A binder for this site on acyl-ACP--UDP-N-acetylglucosamine O-acyltransferase faces a chemically mixed surface. Short strands and glycine-rich loops lie next to a helix, and hydrophobic side chains are interspersed with charged ones. The problem is to cover the nonpolar parts without stranding polar groups that give up their water.

The target sequence is: MPTIHPSAIVSPEAELAEDVSVGPFSVIEGPVKIAAGVKIGGHAWISGRTSIGEGCNIGWGAIIGADPQDLSFDPSCTSGVVIGPRNTLREYVTVHRGSKSGHDTVMGEGNFLMTGAHLAHDVKLGDGNILANNVLLAGHVTVGNKAFLGGAVGVHQFVRIGDLAMVQGLTAVSQDMPPYCMAYGINTVAGLNSVGLKRAGFSIEERTAIKRAYQLLFKSGKRREDALEEAAQTEWPTVAMKLIEAIKSPSKKGVMSP

The starting nanobody is: QVQLVETGGGLVQAGGSLRLSCVASGGTSSIVTTGWFRQAPGKERDFVAGIESIVGSAYYQDSVKGRFTISRDNAKNTVYLQMNSLKPEDTAVYYCKADLLFFGRIFDSNAVWGRGTLVTVSS

A model of the two together, with the target as the first chain:
């Protein structure tokens, strides 16, 4: 049997695994499904078609499944939230459901979201990311894997943030953030996340190839199209191709640069 | 990269049944949700049903609830849409969509669509 504090309100539509715990004054309403080992603090509000994978920790005051903040949002839509296993959502984290029927806000596994972090509608957050206090992801933002977003980083809608990106606190991000890079200020690439690449287990050969790609794309003085043409004439390891493809790929917001 | 192939469409009389299949290939471990959408002539593509891979939750548009059932066979990488009590209003091209969480080696779309399969329900 799940451990439900007497002051909590849990809808009969909700399905909670036997070792789930629900803290005081929390509300779980609608067809919420919560897998094994999930711990939910007090004053949480989990609603709608929300799925929470095993071993997640949901902090006090977290709100998961609330409507998009768009004034034109149709509340009758059947959108939801899908949260993978082993995520930690600290106090007052908010995750809003998708904006259209059949569209969800999605979080992968092993992410750590600090107090006040926000995922707006239709965000896709991959695996192993750290979002520090009050990081704000606007609608349709995508974040890859193992990125670090420092406190109070704001990310504009439709922006794509690549794997192993490291964004300094208070950075404004309105252009795509390439993988493997550091950023600060306003859309400003500061260099490679060399410490993060090493910690992620990239070999010396892989890190060297990534550095060569970075130097060609950002430090050569060439126009983007010329740098990409030169890159196409070189054989790159798969990991370095991720950086090249991020610059090459069509982008609604453009890709930030030094 | 993920690819989706729909099968099982065809012509059926009102009140009848059909089962659609969506077979996924490629990097299928990155799929978080699979859904069915339909597009009737002269209309926009509408959501029909979806299923997510974390806890297996299924969800439906109100107009098909109780008549359609979505299910998943992980061993075959296949999502099914069982359509019962079909009505002429269900006539449409049915598309399978998969939502992904992994970018792979390039900034790929977060969604993949199949080519569609036609369902015609005669009165």

Each chain is numbered sequentially, not by an antibody scheme. Nothing here is measured: structures and binding effects alike are computational predictions. Each mutant is compared with the parent sequence, meaning the best design up to that point.

## Mutant 1: V32M

The predicted grip of the V32M variant on the target neither tightens nor loosens. In CDR1, valine rests against the target's V82 and V106, while methionine keeps only V106. The longer, more flexible side chain seems tolerated on this hydrophobic patch but offers no advantage, so valine stays.

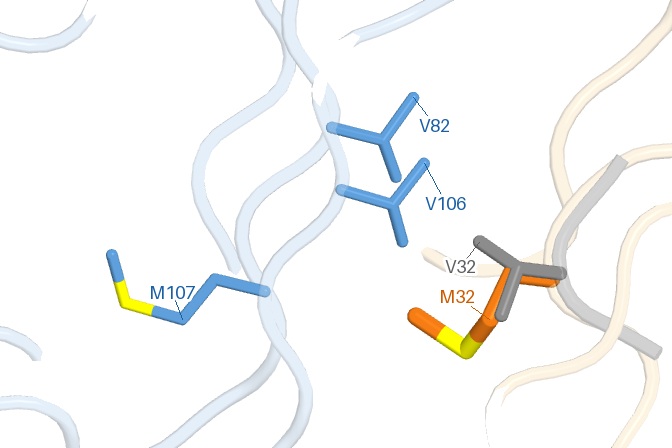
V32M beside target V82, V106 and M107, with the old side chain gray, the new one orange and target residues blue. Only one of the repeated predictions is pictured each time, with dashes for its possible hydrogen bonds; a bond that most other predictions lack is treated as absent in the text.

## Mutant 2: G56R

G56R, in CDR2, is predicted to be strongly affinity-reducing. The glycine only grazes the target's K33, and with arginine the nanobody has no reliably modelled placement. A bulky cation near a lysine is a plausible cause, though there are no new contacts to test that against. Glycine is retained.

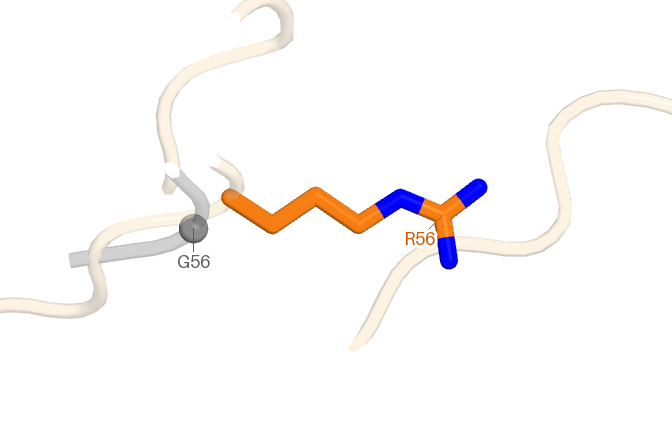
G56R in close-up, with no target residue near enough to be drawn.

## Mutant 3: I54L, L101V, F107I

After I54L in CDR2 and L101V and F107I in CDR3, the modelled interface is plausibly far less stable. In the parent sequence, I54 lies against target V82 and G84, L101 against V106 and K124, and F107 brushes R160. The mutant finds no convincing binding mode. All the replacements are hydrophobic, so shape may be the issue, but the blame cannot be apportioned. None is kept.

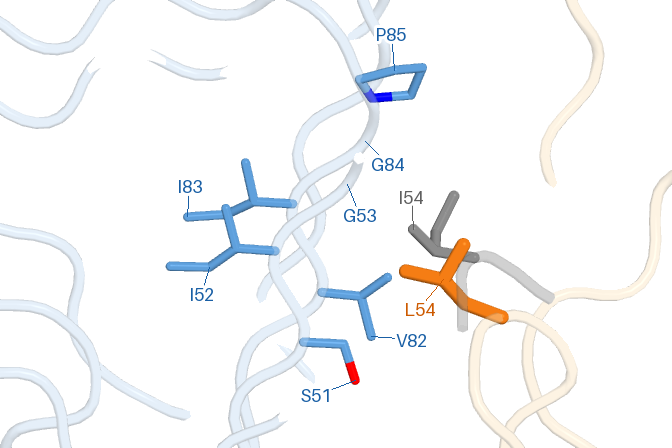
I54L among target S51, I52, G53, V82, I83, G84 and P85.

## Mutant 4: E52D

With E52D in place, predicted binding is much stronger than for the parent sequence. This CDR2 glutamate hydrogen-bonds to target S51 and presses against S51 and V82. Aspartate keeps the hydrogen bond and the V82 contact with one methylene fewer. Since it gains no partner, my inference is that the shorter chain holds its carboxylate in place with less crowding or less loss of freedom. E52D is carried forward.

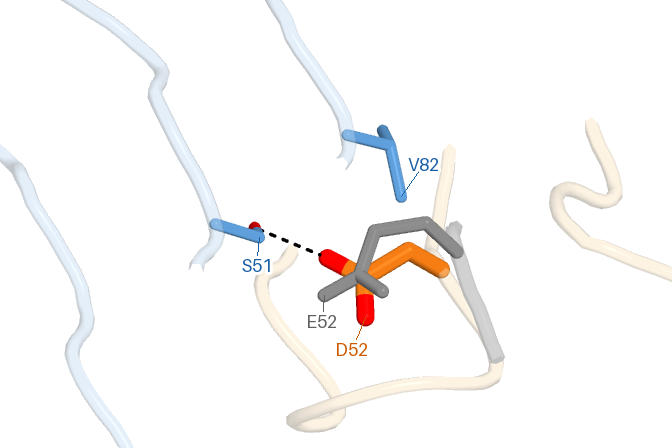
E52D with target S51 and V82.

## Mutant 5: D99W, R105N, F107D

The computed grip of the D99W, R105N, F107D variant, altered only in CDR3, loosens greatly. In the parent sequence, D99 skims target G102, R105 forms a salt bridge with E245, and F107 now sits against R160, D176 and A246. No dependable pose emerges for the mutant. Removing an ion pair, putting an acid near D176 in place of a ring, or adding a bulky indole could each be responsible. All are discarded.

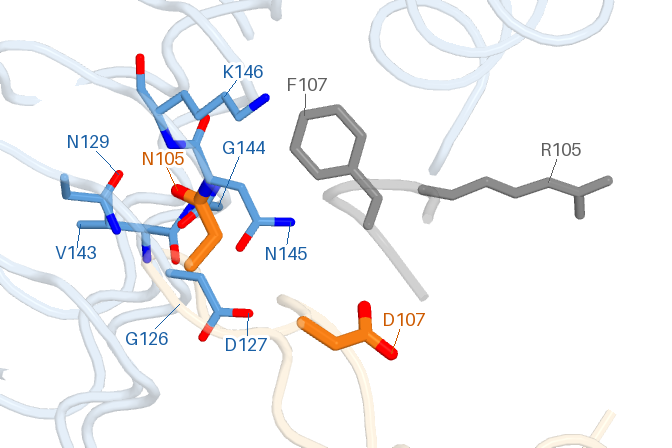
F107D and R105N, with the variant laid onto the earlier design's pose, near target G126, D127, N129 and V143 to K146.

## Mutant 6: G56D, F103S, G104E

G56D in CDR2, with F103S and G104E in CDR3, is predicted to be affinity-neutral. D56 grazes target K33 as glycine does, and E104 stays at the fringe of K242, so neither acid forms a salt bridge. S103 gives up the phenylalanine's contact with D127, and the binder's L101 shifts from V106 toward G108. Position 56 evidently need not be glycine, and the ring at 103 may be dispensable. The parent sequence stands.

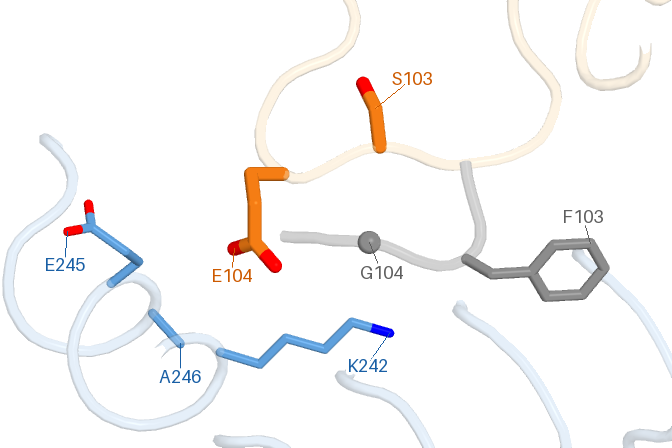
F103S and G104E near target K242, E245 and A246, with the old binder laid onto the new pose.

## Mutant 7: F103G, F107Y

After F103G and F107Y in CDR3, the predicted interface is plausibly more stable. Position 103 again lets go of target D127, while its neighbor F102 gains G126. Tyrosine 107 keeps the contacts with R160 and A246, loses D176, and adds a backbone-mediated hydrogen bond with R160. That bond is an attractive explanation, but a glycine that lets the loop resettle could matter too. Both substitutions are kept.

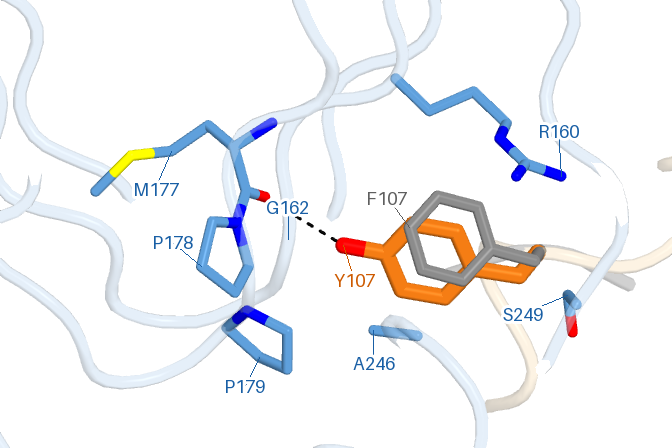
F107Y with target R160, G162, M177, P178, P179, A246 and S249.

## Mutant 8: V32I, D108S, S109F, A111E

With V32I in CDR1 and D108S, S109F and A111E in CDR3, modelled binding is stronger than for the parent sequence. Isoleucine, β-branched like valine, keeps both V82 and V106 on the target. Positions 108 and 109 make no lasting contact before or after, and E111 just reaches H103. Elsewhere, the binder's K97 gains a hydrogen bond to the G102 backbone, while L101 loses K124 and G126. These contacts do not single out a cause, and the whole set goes forward.

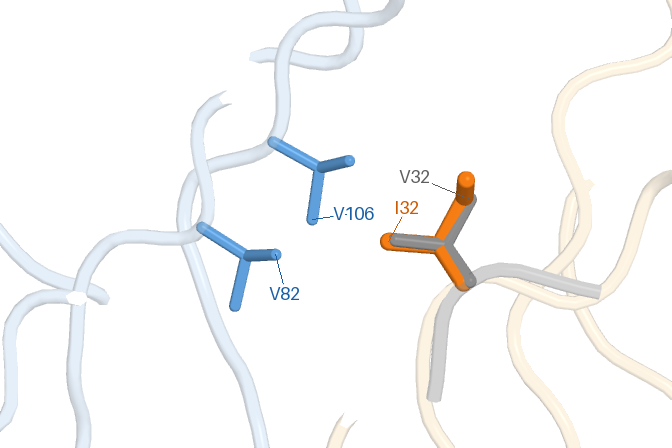
V32I against target V82 and V106.

## Mutant 9: I106V

The expected grip of the I106V variant is essentially unchanged. This CDR3 isoleucine leans on E245 in the target's helical region. Valine touches both E245 and A246, and the binder's S108 picks up a hydrogen bond to D163. Additional contacts need not improve a prediction, and isoleucine stays.

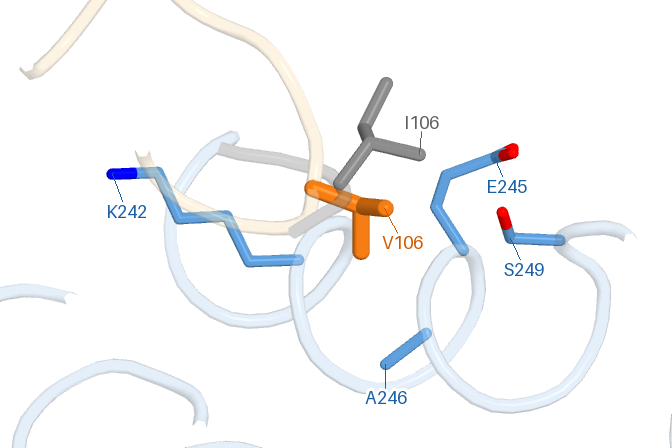
I106V beside target K242, E245, A246 and S249.

## Mutant 10: Y59H, L100A, F109V

Y59H in CDR2, with L100A and F109V in CDR3, is predicted to be affinity-enhancing. Tyrosine 59 lies against target R49 and hydrogen-bonds to D104, whereas histidine both touches and hydrogen-bonds to R49. Position 100 remains off the interface, but V109 settles against K124 and T142, which the larger phenylalanine does not. The binder's F37 gains H103 and L101 gains M107, while V55 loses a backbone hydrogen bond with K33. Smaller side chains may let CDR3 seat more closely. All three substitutions enter the parent sequence.

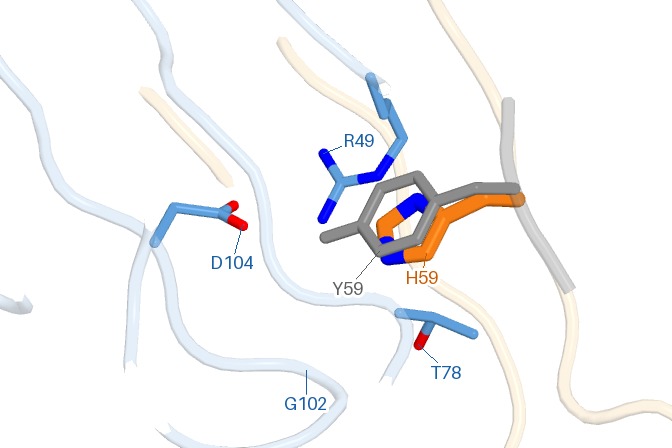
Y59H with target R49, T78, G102 and D104.

## Mutant 11: R105L, I106R

After R105L and I106R in CDR3, the computed interface is plausibly as stable as before. R105 no longer has a persistent partner in the parent sequence, and leucine there reaches target E245. Meanwhile, I106 rests on A246, and arginine there drops away. One hydrophobic contact with the helix appears to be traded for another, and neither substitution is adopted.

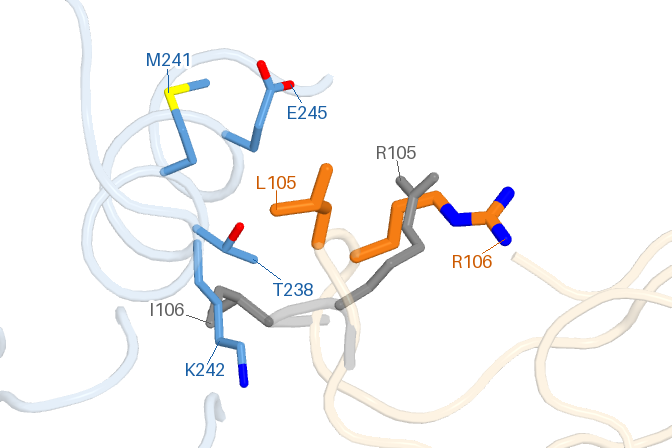
I106R and R105L near target T238, M241, K242 and E245, with the old binder laid onto the new pose.

## Mutant 12: H59Y

With the CDR2 reversion H59Y in place, predicted binding is about the same as for the parent sequence. Tyrosine still lies against target R49, but the hydrogen bond returns from R49 to D104, and the binder's L101 loses M107. Either polar ring seems to serve, which suggests that the gain in mutant 10 owes more to the CDR3 substitutions. Histidine remains.

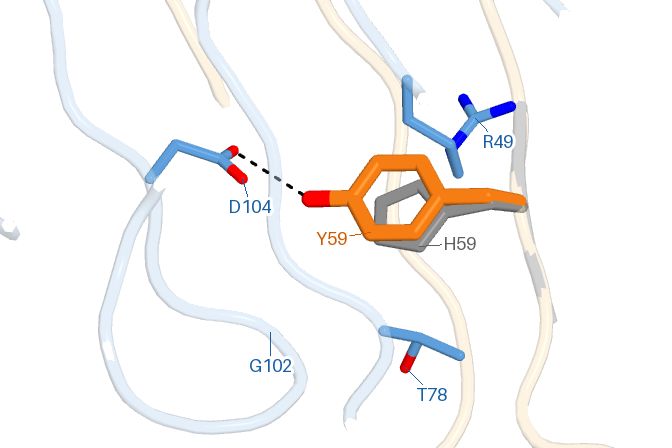
H59Y with target R49, T78, G102 and D104.

## Mutant 13: L101I

The modelled grip of the L101I variant neither tightens nor loosens. Leucine, in CDR3, contacts target V106 and M107, while isoleucine lies against G126 and D127 instead. Moving the branch point changes the partners at no evident cost, as one might expect of a shallow surface rather than a fitted pocket. Leucine is retained.

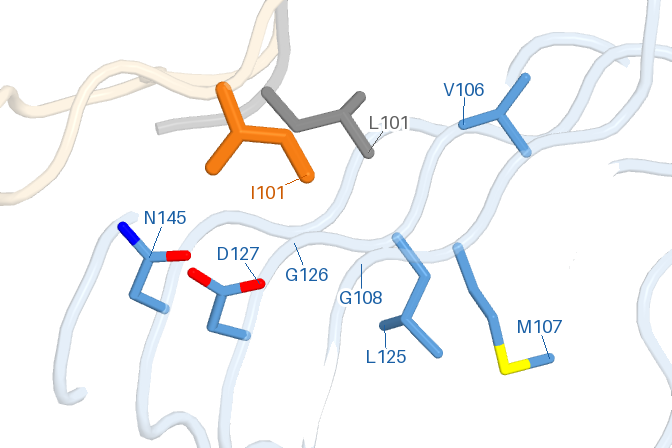
L101I among target V106, M107, G108, L125, G126, D127 and N145.

## Mutant 14: I54W, H59Y, I106W, S108H

I54W and H59Y in CDR2, with I106W and S108H in CDR3, are together predicted to be affinity-reducing. W54 spreads beyond target V82 and G84 onto I83, P85 and G108. Y59 exchanges the R49 hydrogen bond for one to D104 and adds T78, W106 adds G162 to A246, and H108 moves from the edge of D163 to T142. The binder's V55 also regains its backbone bond with K33.

Against this, D52 loses its hydrogen bond to S51, L101 loses M107, and Y107 loses I161. H59Y alone is neutral, so I suspect that the other, bulkier replacements displace better interactions. The set is dropped.

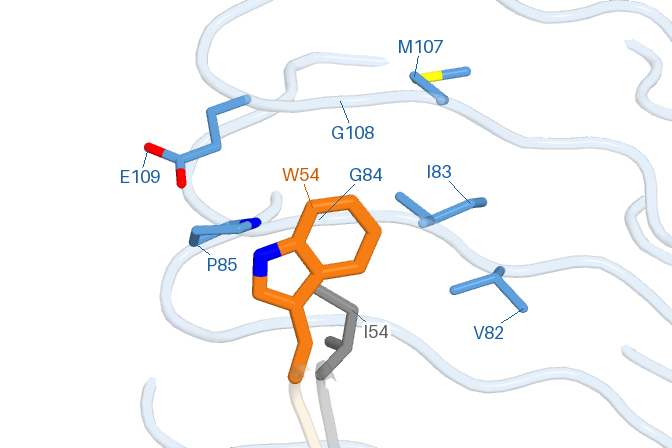
I54W with target V82, I83, G84, P85, M107, G108 and E109.

## Mutant 15: D52L

After D52L in CDR2, the predicted interface is plausibly far less stable. Aspartate hydrogen-bonds to target S51 and touches V82, and with leucine no credible complex is modelled. Leucine has a similar branched outline but cannot accept a hydrogen bond. Taken with the glutamate result, this suggests that the position needs both polarity and short reach. Aspartate stays.

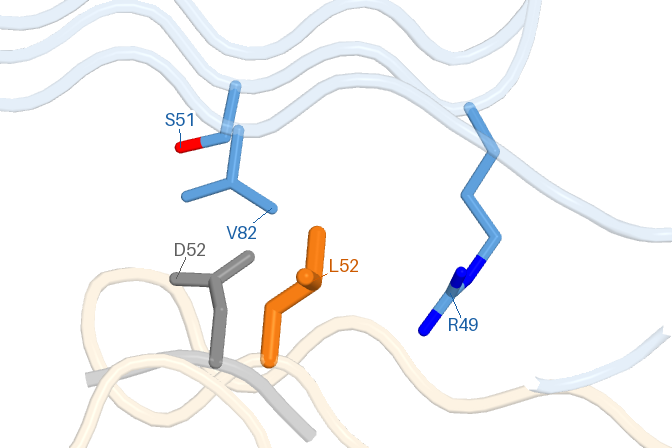
D52L beside target R49, S51 and V82.

## What the target asks of a binder

The best design overall is mutant 10, with the sequence: QVQLVETGGGLVQAGGSLRLSCVASGGTSSIITTGWFRQAPGKERDFVAGIDSIVGSAHYQDSVKGRFTISRDNAKNTVYLQMNSLKPEDTAVYYCKADALFGGRIYSVNEVWGRGTLVTVSS

It differs from the start by V32I, E52D, Y59H, L100A, F103G, F107Y, D108S, S109V and A111E. Its predicted binding is far better, and its interface is modelled with confidence.

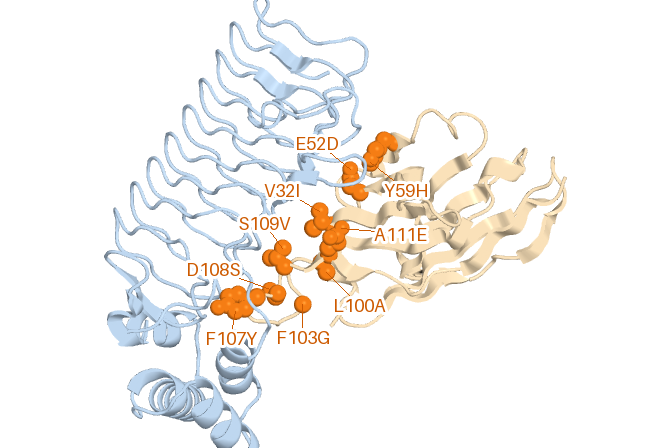
The whole final complex, with the target pale blue, the binder pale orange and side chains that differ from the start as orange spheres.

The predictions most clearly favor a short hydrogen-bond acceptor, aspartate, at binder position 52, facing target S51. Around it they favor medium-sized aliphatic side chains at 32, 54 and 101, covering target V82, V106 and M107. Position 59 takes either histidine or tyrosine against R49. Framework F37 and F47 cover the target loop around G102, whose backbone bonds to the binder's K97, although these binder positions are untested.

In CDR3, the favored design places tyrosine at 107 against target R160, I161, G162, M177 and A246, and valine at 109 beside K124, which also forms a salt bridge with the binder's D99. Support for Y107 and V109 comes only from combined substitutions. Position 103 can be small, and 105 and 106 allow some variation.

The predictions argue against leucine or the longer glutamate at 52, and against arginine at 56. More tentatively, they disfavor giving up the ring at 107, or adding several bulky side chains whose wider coverage comes at the expense of the hydrogen bond to S51.